# Design review: a minibinder for D,D-heptose 1,7-bisphosphate phosphatase

The target is D,D-heptose 1,7-bisphosphate phosphatase from Verrucomicrobiota.

Target sequence: MKAAVFIDRDGILNTVQVVRGQPVSPRSVAEYQPNLWALPILQRLRNSGLLLIATTNQPGVSQGIMFRRDVEWMHEKLGLALKLDDVFLCPHEEADGCNCRKPQPGLLKEAAHKWQIDLGQSFVVSQKWQDAESARHVGCTSLLLQSPWTGHSHHDFVMPDLAAAASKILQLTASHQLVEA

Starting binder sequence: GPNLEGLTPKERKDKIMEIVVEEFEQVAVNFNSPDKRKHFLDAVKERLGEDIQEKTKKAYARKLAQ

Predicted starting complex, target first:
């Protein structure tokens, strides 16, 4: 089985606008901008043998604010730009009662099934409590990146940025391999 | 946004990749650390090849000259 790094899309892998202190998902193809500066950081993780998988809640799809085809275009662009292995999307609002909308762990479970991932050896990187809670449900190690919209959450590590999170993940992966002898 | 209607999967991927390449060229101004810039340019070479890396270096140099 493989290990993965699951990364929350908005604010980490692509730019967001900040409205009243909260990140707002890009609403159009024209404003969708991958964070290309992340490429060397992600390559360090990829070169260690970790899968790179983005996860995102995009309730604008079920709300009719965004076309699913536009979100699919965004994810195609993101995956090509940053060489991601996959992107998993929940298109639902909270009221829809689905199993995939964070903090529910459905996106992590779907990815684990598709890619044969050992979630206990895997990591979740986010700026939001919902991702950390999803990680807790399935036994992933959660790393919270500090941001102006980061609230209190139950997480395993707090990191100043994506580069620091990548270094911590590589350290933990090396320690894990020594134990697995 | 880009017009992707009527494209084969390969044509669609190629057109998206052209957009991505242009965006890599524009990122150069966001680095204020020589080490981070070097790692970025090395990553561009590894992901996209030396020709795109050179275009990215030139875009950065043009921006500094302004």
């Amino acid at each position: 089985m493989k290990a993965a790094v699951f990364i929350d899309r908005d604010g980490i892998l692509n730019t967001v606008q900040v409205v009243r202190g909260q990140p707002v998902s890009p609403r159009s193809v024209a404003e969708y901008q991958p964070n290309l500066w992340a490429l060397p950081i992600l390559q360090r993780l990829r070169n260690s043998g970790l899968l790179l998988i983005a996860t995102t809640n995009q309730p604008g799809v079920s709300q009719g604010i965004m076309f699913r085809r536009d979100v699919e275009w965004m994810h195609e662009k993101l995956g090509l730009a940053l060489k991601l292995d996959d992107v998993f999307l929940c298109p639902h609002e909270e009221a829809d009662g689905c199993n995939c909308r964070k903090p529910q762990p459905g996106l992590l479970k779907e990815a684990a099934h598709k890619w044969q991932i050992d979630l206990g050896q895997s990591f979740v990187v986010s700026q939001k409590w919902q991702d950390a809670e999803s990680a807790r449900h399935v036994g992933c190690t959660s790393l919270l990146l500090q941001s102006p919209w980061t609230g209190h959450s139950h997480h395993d590590f707090v990191m100043p940025d994506l580069a620091a999170a990548a270094s911590k993940i590589l350290q933990l992966t090396a320690s894990h391999q020594l134990v697995e002898a | 946004g880009p017009n992707l209607e009527g494209l084969t999967p390969k044509e669609r991927k190629d057109k998206i990749m052209e957009i991505v390449v242009e965006e890599f060229e524009q990122v150069a101004v966001n680095f204020n650390s020589p080490d981070k810039r070097k790692h970025f340019l090395d990553a561009v070479k590894e992901r996209l090849g030396e020709d795109i890396q050179e275009k990215t270096k030139k875009a950065y140099a043009r921006k500094l000259a302004q």

Every structure and binding outcome here comes from computation rather than measurement.

## Trial 1: Ala43Val

As long as Ala43Val is included, the binder is predicted to fall far short of the starting design. Ala43, in the binder's helix 2, rests against target Leu39 and Pro40, and its backbone hydrogen bonds to target Gln43. The variant cannot be placed reliably, but valine's branched side chain probably needs more room than this spot offers.

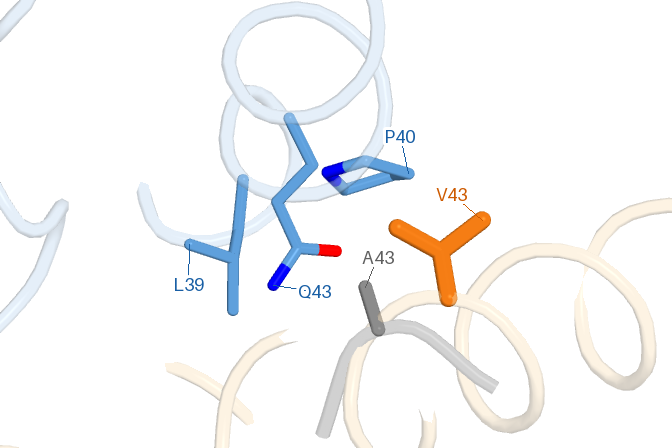
Ala43Val laid onto the earlier pose, with the old side chain gray, the new one orange, and target Leu39, Pro40 and Gln43 blue. Here and below, any dashes link polar atoms that lie close in one sampled model; the discussion ignores those that don't recur across predictions.

## Trial 2: Lys13Ala

Judged against the starting design, Lys13Ala greatly diminishes predicted binding. Lys13, in helix 1, lies against target Leu80, presumably through the hydrocarbon part of its side chain. Alanine may be too short to cover that leucine, though the variant has no dependable pose to confirm this.

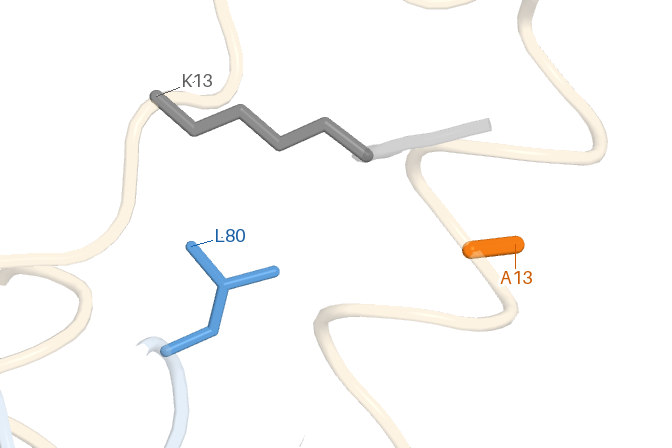
Lys13Ala laid onto the earlier pose, beside target Leu80.

## Trial 3: Val44Phe

Introducing Val44Phe should leave predicted binding about the same. Val44, in helix 2, only grazes target Leu39, whereas phenylalanine makes full contact. Binder His39 and Glu50 also gain contacts, but binder Arg47 comes close to the similarly positive target Lys83, which may offset them. The starting design stays.

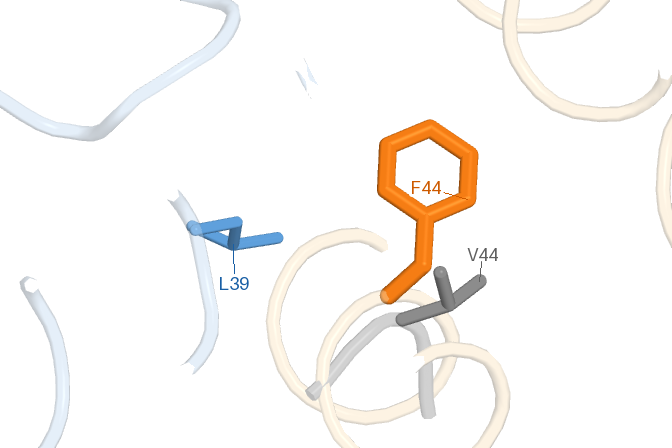
Val44Phe beside target Leu39.

## Trial 4: Arg47Glu

As I read the prediction, Arg47Glu is a gain for binding. Arg47, in helix 2, contacts target Leu39 and Lys83 and hydrogen bonds to the backbone of target Leu80. Glutamate keeps the Leu39 contact, forms a salt bridge with target Arg46, and hydrogen bonds to target Gln43 and, through its own backbone, to Lys83. A negative charge likely suits this positive patch better. The change is carried forward.

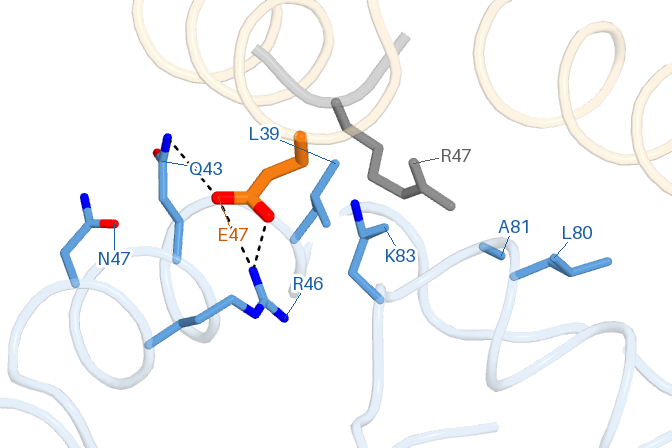
Arg47Glu with target Leu39, Gln43, Arg46, Leu80 and Lys83.

## Trial 5: Leu48His

As far as predicted binding goes, Leu48His is highly beneficial. Leu48, in helix 2, makes nonpolar contact with target Leu39 and Lys83. Histidine sits against target Ala81 and Lys83 and hydrogen bonds to the Ala81 backbone, which leucine's side chain cannot do. That bond may seat the binder better, since its Glu23 and Phe24 also gain contacts, although its Met17 and Val20 lose some. The change joins Arg47Glu in the best design so far.

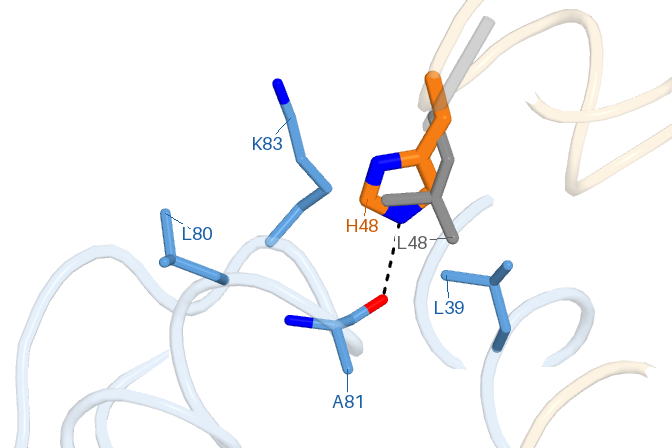
Leu48His with target Leu39, Leu80, Ala81 and Lys83.

## Trial 6: Glu47Trp

With Glu47Trp included, the binder is expected to underperform the best design so far by a wide margin. Tryptophan spreads over more of the target, reaching Leu42 and Leu82, but gives up glutamate's hydrogen bonds and its salt bridge to target Arg46. Helix 1 also loses contacts with target Trp73. Polar pairing appears to matter more here than area covered.

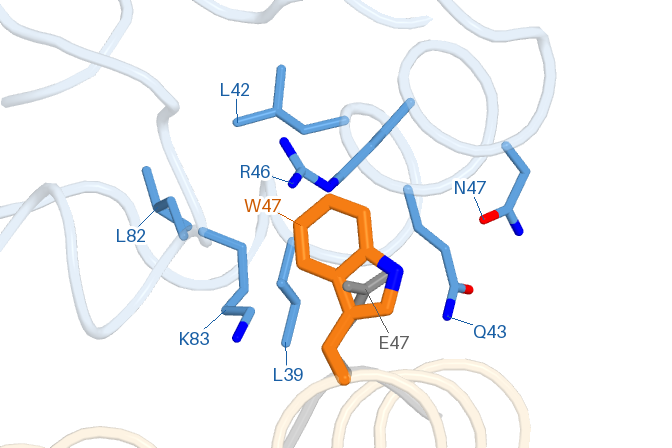
Glu47Trp with target Leu39, Leu42, Gln43, Arg46, Leu82 and Lys83.

## Trial 7: Val20Tyr

Judged against the best design so far, Val20Tyr confers weaker predicted binding. Val20, in helix 1, meets target Ala81. Tyrosine adds a hydrogen bond to that residue's backbone and reaches target Leu36 and Leu39, but the binder shifts. Its Arg12 loses a salt bridge to target Glu76, and its Lys13 leaves target Leu80. Making room for the ring seems to cost more than the new contacts return.

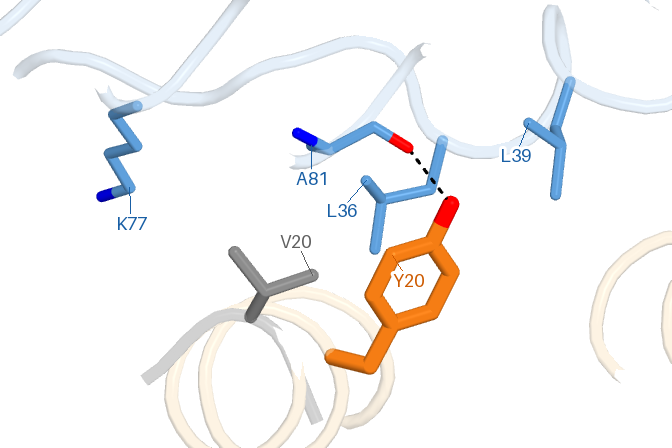
Val20Tyr with target Leu36, Leu39, Lys77 and Ala81.

## Trial 8: Ala43Met

Introducing Ala43Met is predicted to lower binding sharply. Methionine still touches target Pro40 but trades target Leu39 for Gln43, while binder His39 comes away from Pro40. Together with the valine result, this suggests that helix 2 runs too close to the target here for a larger side chain, whether branched or flexible.

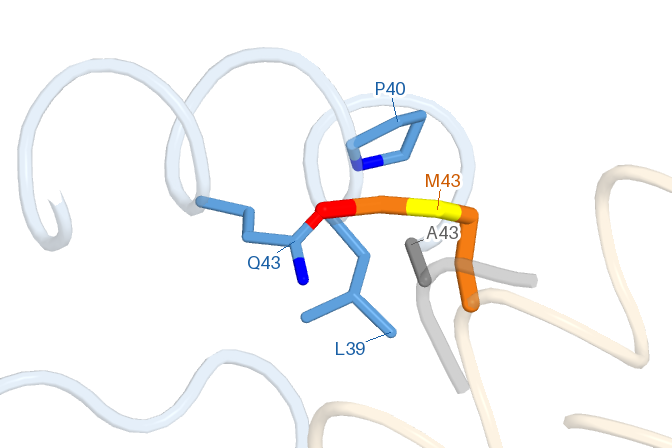
Ala43Met with target Leu39, Pro40 and Gln43.

## Trial 9: Val27Lys

The way I see it, Val27Lys is a large loss for predicted binding. Val27, in helix 1, covers target Leu36 and Trp37. Lysine lies against target Gln33 instead, and binder Phe24 loses its hold on target Leu39 and Ala81. The likely cause is a long, charged side chain failing to fit a hydrophobic patch.

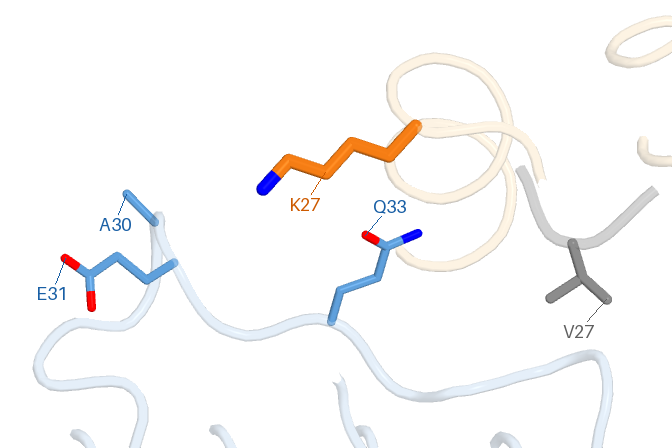
Val27Lys, with the old binder laid onto the new pose, near target Ala30, Glu31 and Gln33.

## Trial 10: Glu25Ala

As far as modelled binding goes, Glu25Ala is beneficial. Neither residue makes lasting contact with the target from this helix 1 position, so the contacts do not explain the gain. Alanine's strong preference for helices may contribute. The change is carried forward with Arg47Glu/Leu48His.

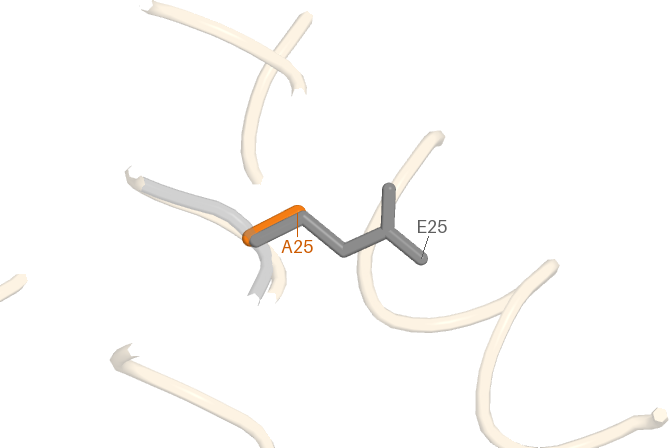
Glu25Ala, with no target residue near enough to draw.

## Trial 11: Phe40His

With Phe40His included, the binder is predicted to track the best design so far closely. Phe40, in helix 2, lies against target Trp37 and Pro40, while histidine only brushes target Leu36. The phenyl ring's contacts therefore look dispensable, though with nothing gained, Phe40 stays.

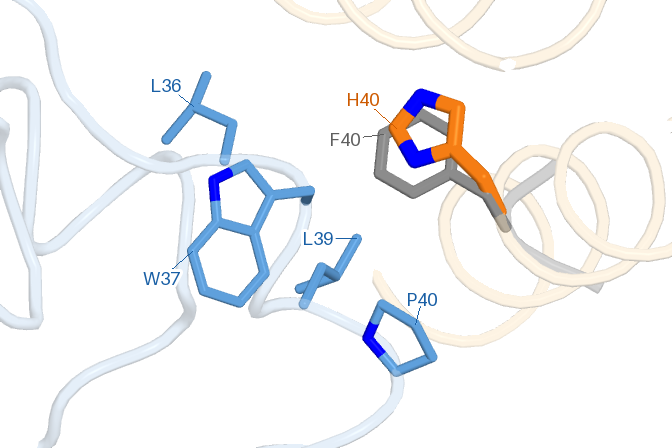
Phe40His with target Leu36, Trp37, Leu39 and Pro40.

## Trial 12: Val20Lys

Judged against the best design so far, Val20Lys confers much weaker predicted binding. Valine fits against target Ala81, whereas the lysine variant finds no trustworthy placement. Tyrosine also does worse here, so size is a plausible problem, and lysine may add the cost of burying a charge.

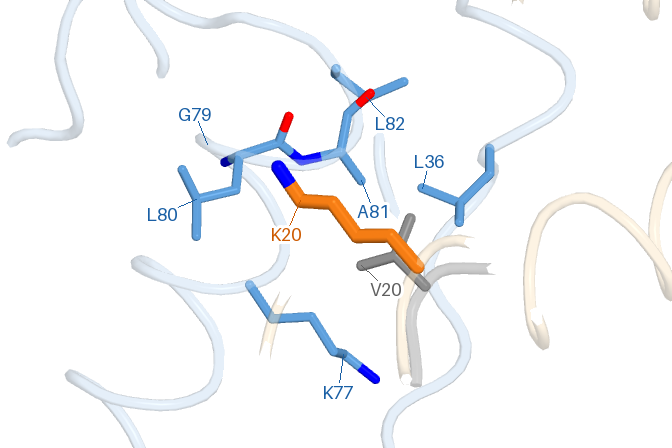
Val20Lys laid onto the earlier pose, with target Leu36, Lys77, Leu80 and Ala81.

## Trial 13: Val44Leu

Introducing Val44Leu is expected to leave binding intact. Like phenylalanine, leucine turns valine's marginal contact with target Leu39 into a full one, but binder Ala43 loses its own contact with that residue. Extra hydrophobic bulk here seems tolerated without being useful, and Val44 stays.

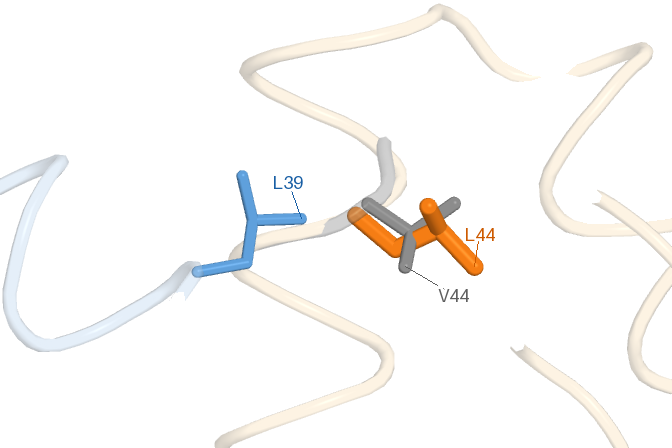
Val44Leu beside target Leu39.

## Trial 14: Glu46Asn

To my eye, Glu46Asn is a non-event for predicted binding. Binder Glu46, in helix 2, hydrogen bonds to target Gln43, which the shorter asparagine scarcely reaches. Binder Glu47 loses its hydrogen bond to Gln43 as well, suggesting that these bonds contribute little. The change is not kept.

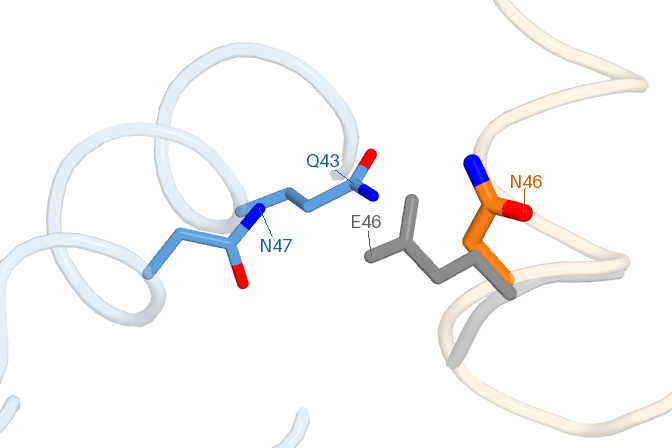
Glu46Asn with target Gln43 and Asn47.

## Trial 15: Glu5Gly

As far as computed binding goes, Glu5Gly is neutral. The position lies in the binder's opening loop, where neither residue holds a contact with the target, so the lost charge and added flexibility probably matter little. Glu5 stays.

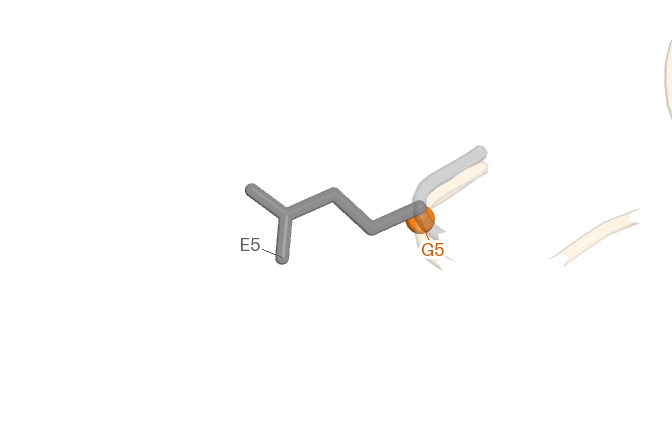
Glu5Gly, with no target residue close enough to show.

## Trial 16: Phe31Tyr

With Phe31Tyr included, the binder is expected to perform much like the best design so far. Both rings only skim target Trp37 from a binder loop, and tyrosine's hydroxyl gains no partner on the target. Phe31 stays.

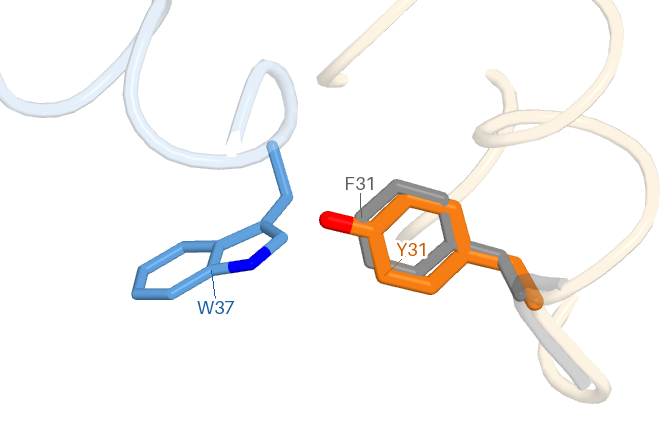
Phe31Tyr beside target Trp37.

## The final design

The best design overall is Glu25Ala/Arg47Glu/Leu48His. It is predicted to bind far better than the start, with a confidently modelled interface.

Final sequence: GPNLEGLTPKERKDKIMEIVVEEFAQVAVNFNSPDKRKHFLDAVKEEHGEDIQEKTKKAYARKLAQ

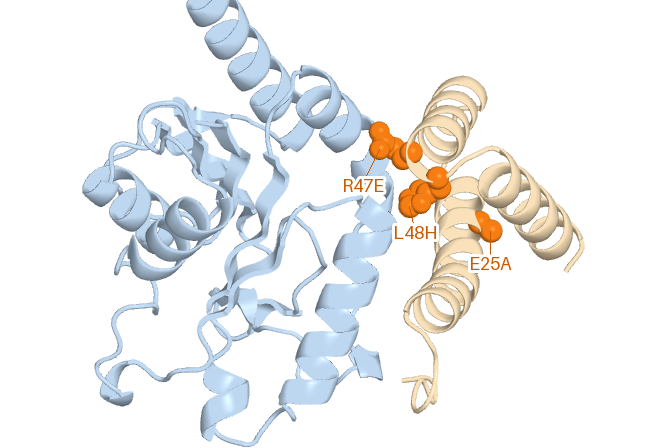
The final complex, with the target pale blue, the binder pale orange and the side chains of Glu25Ala/Arg47Glu/Leu48His as orange spheres.

## What this target wants from a binder

The predictions favor a close hydrophobic fit made with compact side chains: binder Val20 against target Ala81, binder Val27 against target Leu36 and Trp37, and binder Ala43 against target Leu39 and Pro40. They also favor lysine over alanine at binder position 13, apparently for its reach to target Leu80.

Beside that surface, they favor matched polar groups: binder Glu47 paired with target Arg46, and binder His48 bonded to the backbone of target Ala81. Binder Ile16 and Phe24 add packing, and binder Arg12 and Glu23 form salt bridges with target Glu76 and Lys77, but no trial tests them.

Away from the interface, alanine is preferred to glutamate at binder position 25. Positions 5, 31, 40, 44 and 46 accept the substitutions tried without improving. The predictions argue against enlarging binder positions 20 or 43, putting lysine at 20 or 27, trimming 13 to alanine, or trading the negative charge at 47 for a positive one or for aromatic bulk.